Tuning a helical minibinder against YciE

The target is YciE, a ferritin-like metal-binding protein from Cellulophaga, or possibly one domain of it. All structures here are computed, and changes in binding are judged by prediction rather than by experiment.

Target sequence: MKHLTHLLEYQVKDLLDIELQLLQILPKIIFCAKDKYLLKLLHLHLQETTIQSIKIGQVGQVLEILHTTKTSEVMTSLIKQITLFLNKDIKSELKDAGIIAELQKIEYYKIACYDTALSYAKELKLTSITSLLNDTLNQVYEINESLTDLAENHMNKKAANKY

Starting design: DDDELKEFLDEIEEEVKKALKEAEKEAKNASSPSKKRSLNFYIQVLKKILDIIKELKEMFKEMKDEDDDDDDDQ

Backbone model:
Amino acid sequence: MKHLTHLLEYQVKDLLDIELQLLQILPKIIFCAKDKYLLKLLHLHLQETTIQSIKIGQVGQVLEILHTTKTSEVMTSLIKQITLFLNKDIKSELKDAGIIAELQKIEYYKIACYDTALSYAKELKLTSITSLLNDTLNQVYEINESLTDLAENHMNKKAANKY
Amino acid sequence: DDDELKEFLDEIEEEVKKALKEAEKEAKNASSPSKKRSLNFYIQVLKKILDIIKELKEMFKEMKDEDDDDDDDQ
Repeated sequence: MKHLTHLLEYQVKDLLDIELQLLQILPKIIFCAKDKYLLKLLHLHLQETTIQSIKIGQVGQVLEILHTTKTSEVMTSLIKQITLFLNKDIKSELKDAGIIAELQKIEYYKIACYDTALSYAKELKLTSITSLLNDTLNQVYEINESLTDLAENHMNKKAANKY
Repeated sequence: DDDELKEFLDEIEEEVKKALKEAEKEAKNASSPSKKRSLNFYIQVLKKILDIIKELKEMFKEMKDEDDDDDDDQ
């Protein structure tokens, strides 16, 4: 790596893999979830993850990235962790609460990666990329806020009740 | 909810297919090798997304069939 552009390309390839791995696991998470408010949020999250994947592809196109062979090892570990959690034989209220917790770990990781990519694109004065990354980052913040609200105002209380 | 998810995946698949067709048409008409290469990258990303969506639709169809697998013997 010889230039800040190469760090941006590294982050964009990483973000693409992050989004594709999330896209692959979300339907399995939806299948396991039971709470109707959580299901509604997860369906929105699936739509937004698809849009984010397309937008990161557009960023890569503008950067003239040649191939998509990068694997995000951090994301792979997070996916393994939520997969193991989904397989636990536990009451659905506890599983729903834990799903939110595992998804929030992923969303905070995405925020860190998008913020970094955005700061590189701003320094490089790449206006179209900055716009795409900023729009995507705002969506990630909104989903994470919705997950926090659902956890704190509904799901954790539901899971704390005796069954 | 299973029906809502299937309909939702169908909608997403159509959006990605439309983006893919537009990108392929643009790449075919591209006048510069640099633009053609960048469009080929984007096309590969869209194909990966589409393949993932198709696999997810197939996986959900199989999960739904297992839940309804109380059929007559085969």

The starting design has 74 residues and meets the target with two helices. On the first, L5, F8 and I12 rest against the target's H43, L46, Q47 and T50. The second makes most of the contacts. Near its beginning, S34, R37, S38, F41 and Y42 face the target's stretch from G57 to T68, where a helix runs into a loop. In the middle, V45, K48, I49 and I52 cover a patch that includes the target's L16, L20, L23 and I54. Farther along, L56 and M63 reach the target's P27 and F31.

Each trial edits the reference, meaning the best design so far, and is compared with it.

Trial 1. I12E and I52E replace two isoleucines with glutamate. I12 lies against the target's T50, and I52 against its L20, L23 and Q24. The pair is predicted to be very harmful. E12 still reaches T50 and adds Q47, but E52 keeps only L23, and the binder's K48 loses its hydrogen bond to the target's T68. Placing a charge among leucines is a likely cost, although the two edits cannot be judged separately.

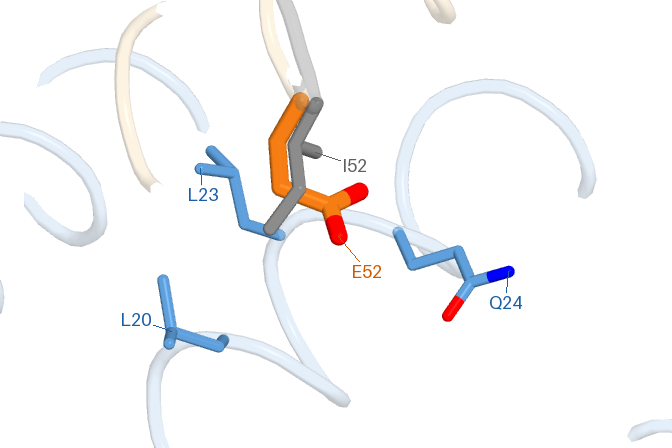
I52E beside the target's L20, L23 and Q24, with the old side chain in gray, the new one in orange and target residues in blue. The close-ups each come from a single predicted structure, whose polar contacts are dashed; only those that persist from model to model count as bonds in the text.

Trial 2. E4V changes a residue with no steady target contact, while F41H changes a ring that sits among the target's G57, G60, I65, H67 and T68. Together they are predicted to destabilize the complex. V4 only grazes the target's H43, and H41 trades all of phenylalanine's partners for L66. The smaller, more polar histidine probably fills this site less well.

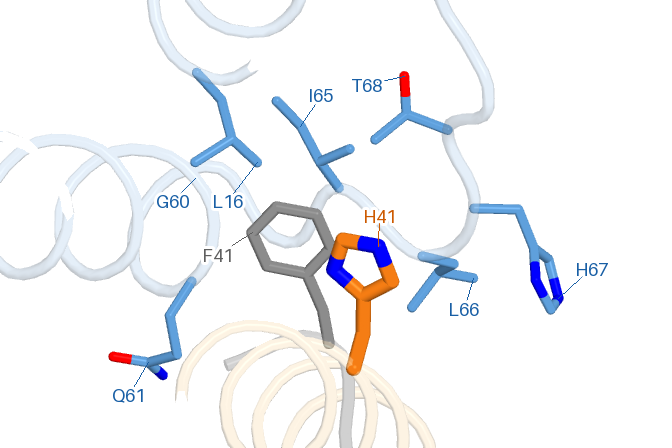
F41H with the target's G60, I65, L66, H67 and T68.

Trial 3. E4N comes with I12S, which shortens the side chain resting on the target's T50. The prediction is that both together are harmless, and the reference stays. N4 brushes the target's H43, and S12 hardly reaches T50. Position 12 seems not to need a large nonpolar group, which points toward I52E in trial 1, though a charge at 12 could also have hurt.

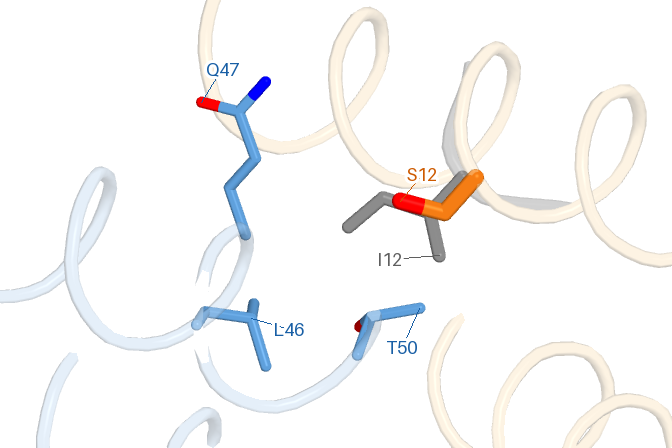
I12S near the target's L46, Q47 and T50.

Trial 4. V45I and L56M alter two nonpolar residues on the second helix. V45 touches the target's L16 and G57, and L56 touches its P27. This pair is predicted to be helpful and becomes the reference. I45 keeps only L16, while M56 holds P27 and extends to L46. The binder's S38 gains a hydrogen bond to the target's Q61, and K48 loses its bond to T68. Methionine's flexible reach across two target helices may explain the gain, but neither edit is tested alone.

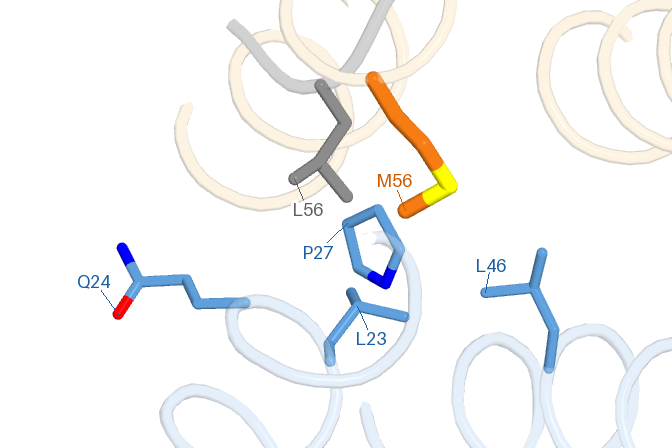
L56M among the target's L23, Q24, P27 and L46.

Trial 5. A30T changes a loop residue with no steady target contact. S38G removes a side chain that leans on the target's Q61 and E64 and hydrogen-bonds to Q61. The edits are predicted to stabilize the complex, and both carry forward. T30 makes no steady contact either, and G38 only skims Q61 and E64, but the binder's R37 and I52 gain contact with the target's L66 and L20, respectively. Less bulk at 38 may let the helix settle against the target, though T30 could contribute indirectly.

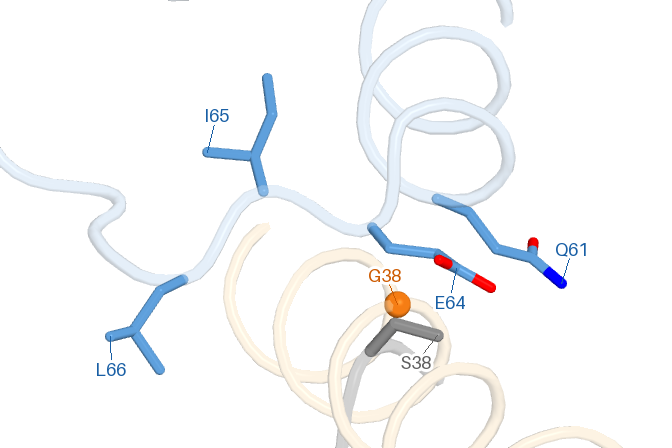
S38G facing the target's Q61, E64, I65 and L66.

Trial 6. S34G and R37K both change partners of the target's E64. S34 hydrogen-bonds to it, while R37 forms a salt bridge with it, bonds to its backbone and touches L66. The swap is predicted to be harmless, leaving the reference in place. G34 hardly meets E64, and K37 retains just L66. Polar links at the edge of an interface compete with water, which may be why these appear dispensable.

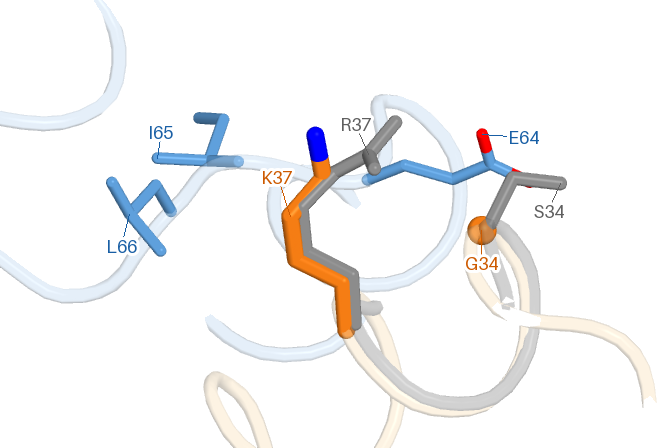
R37K and S34G near the target's E64, I65 and L66.

Trial 7. F60Y adds a hydroxyl to a ring that lies on the target's P27 and I30. On its own, this edit is predicted to be harmful. Y60 has no steady target contact. The nonpolar patch probably offers the hydroxyl neither room nor a partner, so the ring gives up its seat.

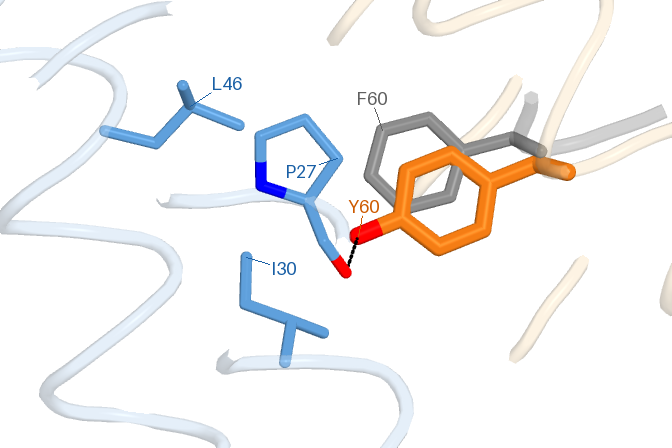
F60Y beside the target's P27, I30 and L46.

Trial 8. S34N replaces the serine bonded to the target's E64, and G38H puts a ring where glycine skims Q61 and E64. The predicted result is a strongly destabilized complex. N34 loses the hydrogen bond, H38 presses on E64, and the binder's R37 leaves the target's L66. Since trial 6 gave up the same bond at 34 without a predicted cost, crowding at 38 is the more likely cause.

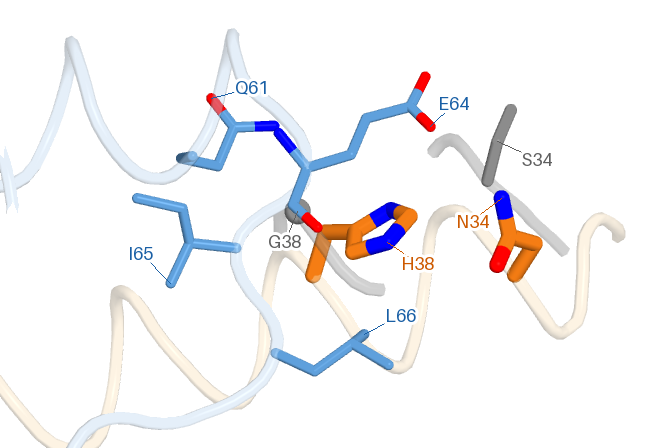
G38H and S34N against the target's Q61, E64, I65 and L66.

Trial 9. M59L puts a shorter, branched side chain in place of a methionine that touches the target's P27. It is predicted to be harmless, and the reference is unchanged. L59 makes no steady target contact, so this position seems to add little. The binder's M56 and F60 also cover P27 and may be enough.

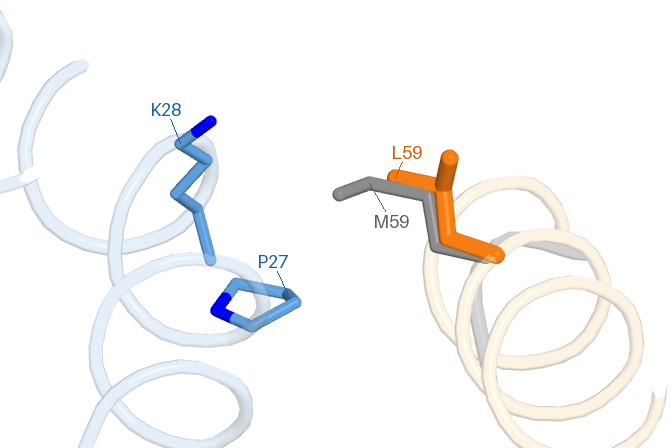
M59L near the target's P27 and K28.

Trial 10. S34Q lengthens the residue that hydrogen-bonds to the target's E64. Predicted stability stays about the same, so the reference keeps its serine. Q34 makes only glancing contact with E64. With no second edit involved, this is the clearest sign that the bond is optional.

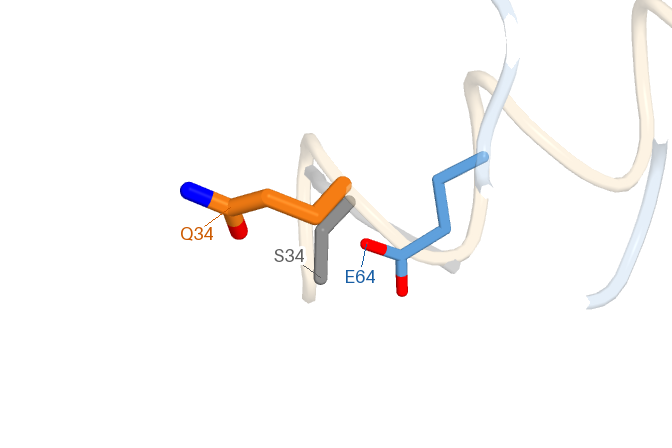
S34Q next to the target's E64.

Trial 11. G38D adds an acid where glycine lightly touches the target's Q61 and E64, and E55K reverses the charge of a residue that grazes its Q24. The combination is predicted to be severely harmful. D38 sits against the like-charged E64, K55 has no steady contact, and the binder shifts position. Its R37 loses the target's L66, and its F41 loses G60 and I65. Repulsion and crowding at 38 would fit this and trial 8, though a role for K55 cannot be excluded.

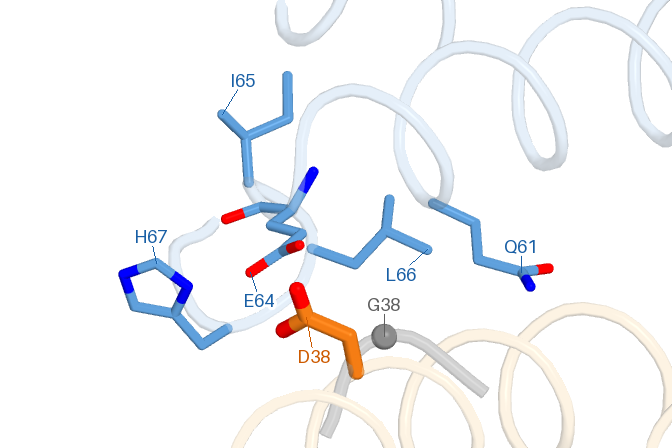
G38D near the target's Q61, E64, I65 and L66, with the old binder laid onto the new pose.

Trial 12. R37Q removes the charge that pairs with the target's E64, and Y42F removes the hydroxyl from a ring lying on its G57, Q58 and Q61. These edits are predicted to be harmless and are not adopted. Q37 keeps the bond to the E64 backbone and touches I65 and L66, while F42 keeps all of tyrosine's packing partners. The ring seems to be sufficient at 42, and the salt bridge again looks unnecessary.

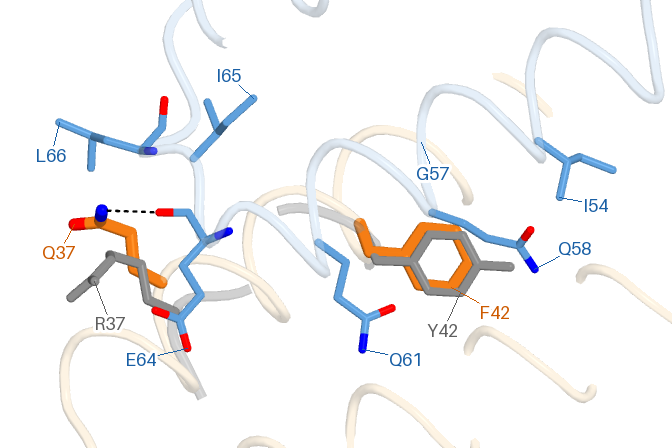
Y42F and R37Q along the target's G57, Q58, Q61, E64, I65 and L66.

Trial 13. F41W enlarges the ring that nestles against the target's G60, I65, H67 and T68. Tryptophan is predicted to destabilize the complex. W41 adds L16 and G57 and lets go of H67, so its wider reach does not explain the loss. Taken with trial 2, the result suggests a site suited to phenylalanine's size and wholly nonpolar ring.

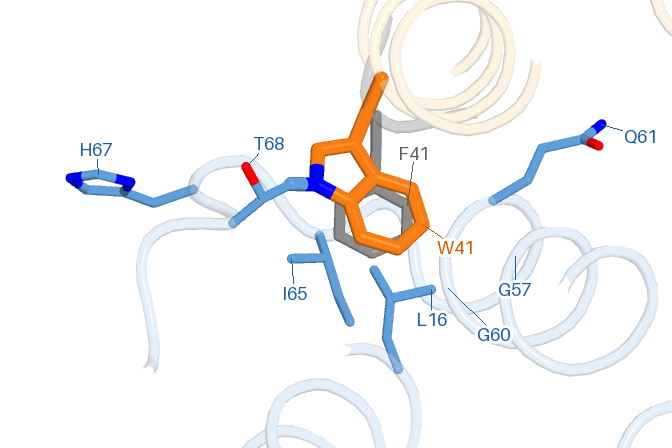
F41W among the target's L16, G57, G60, I65, H67 and T68.

Trial 14. F41W, at that same site, now comes with E55Q, which neutralizes the glutamate grazing the target's Q24. This version is also predicted to be harmful. W41 again reaches L16 and G57, this time keeping H67 and losing T68, and Q55 has no steady contact. Tryptophan alone is enough to account for the outcome.

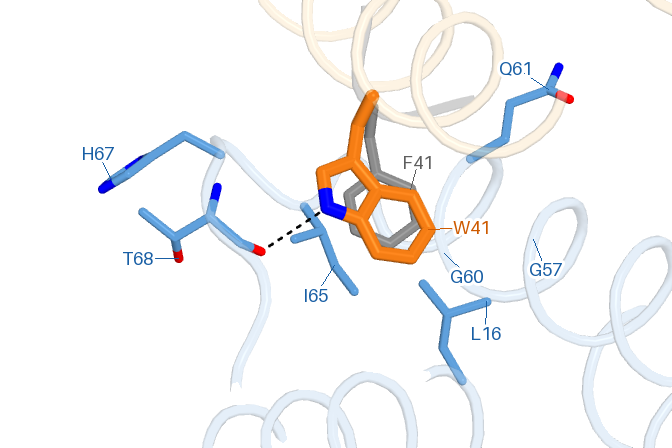
F41W, here made alongside E55Q, with the target's L16, G57, G60, I65, H67 and T68.

Trial 15. I45A trims an isoleucine that touches the target's L16 down to a methyl group. The edit is predicted to be helpful and joins the reference. A45 still touches L16, and two binder neighbors gain hydrogen bonds to the target's T68, with Q44 reaching its backbone and K48 recovering the link lost in trial 4. A smaller side chain probably lets the helix sit more snugly. It also hints that M56, more than I45, drove the gain in that trial.

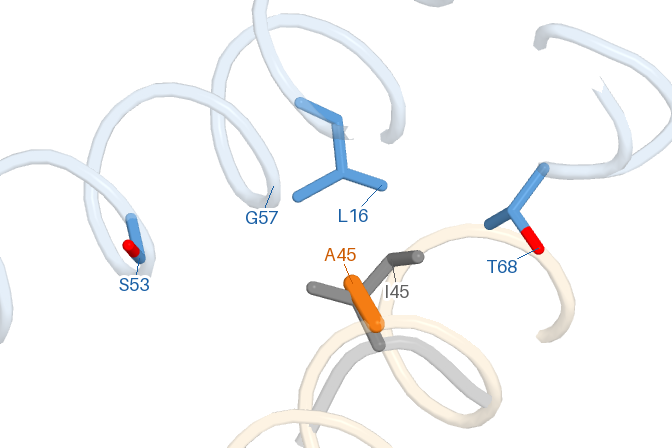
I45A facing the target's L16, S53, G57 and T68.

Trial 16. S34K replaces the serine bonded to the target's E64, and K48R replaces a lysine that lies on its L20 and bonds to T68. The pair is predicted to be harmless, so the reference stands. K34 only brushes E64. R48 keeps L20 and forms a salt bridge with the target's D17, but both it and the binder's Q44 lose their bonds to T68. The gain and the losses may roughly cancel.

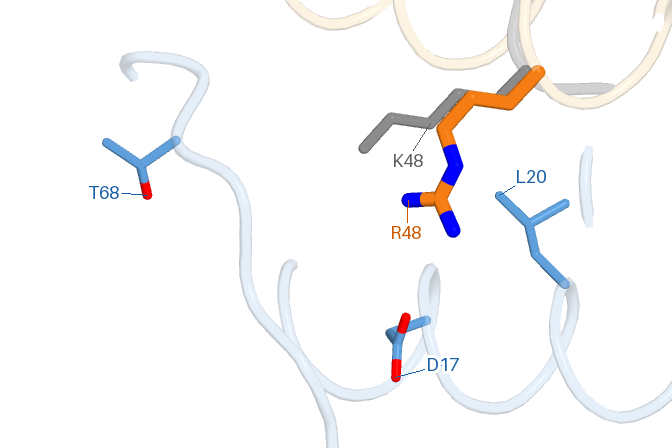
K48R among the target's D17, L20 and T68.

The best design is the one from trial 15, which differs from the start by A30T, S38G, V45A and L56M. It is predicted to form a much more stable complex than the starting design, and its interface is modelled with confidence.

Final design: DDDELKEFLDEIEEEVKKALKEAEKEAKNTSSPSKKRGLNFYIQALKKILDIIKEMKEMFKEMKDEDDDDDDDQ

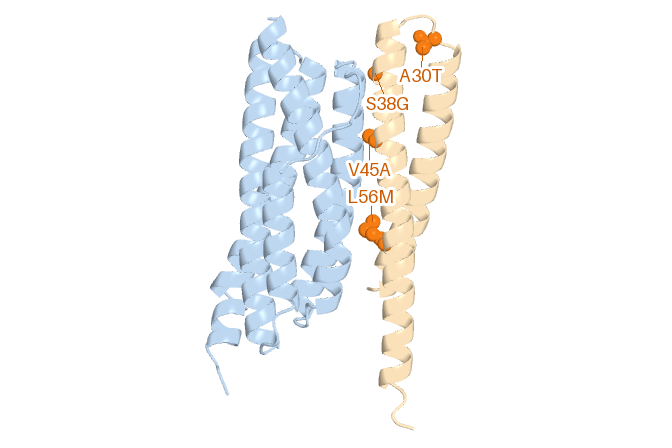
The final complex, with the target in pale blue, the binder in pale orange and the side chains that differ from the start as orange spheres.

For this target, the predictions favor a long helix with nonpolar side chains closely matched to the space available. Phenylalanine is preferred at binder position 41, against the target's G60, I65, H67 and T68, and at 60, against P27 and I30. Isoleucine at 52 and methionine at 56 suit the surface formed by the target's L20, L23, P27 and L46, though the evidence for each comes from paired edits. Small residues are favored where the helix passes close to the target, with alanine at 45 and probably glycine at 38. Either tyrosine or phenylalanine serves at 42.

The predictions leave more freedom at binder positions 12, 34, 37, 48 and 59, and the polar links to the target's E64 appear optional. They argue against tryptophan at 41 and tyrosine at 60 and, less directly, against histidine at 41, a charge at 52, and anything bulky or acidic at 38.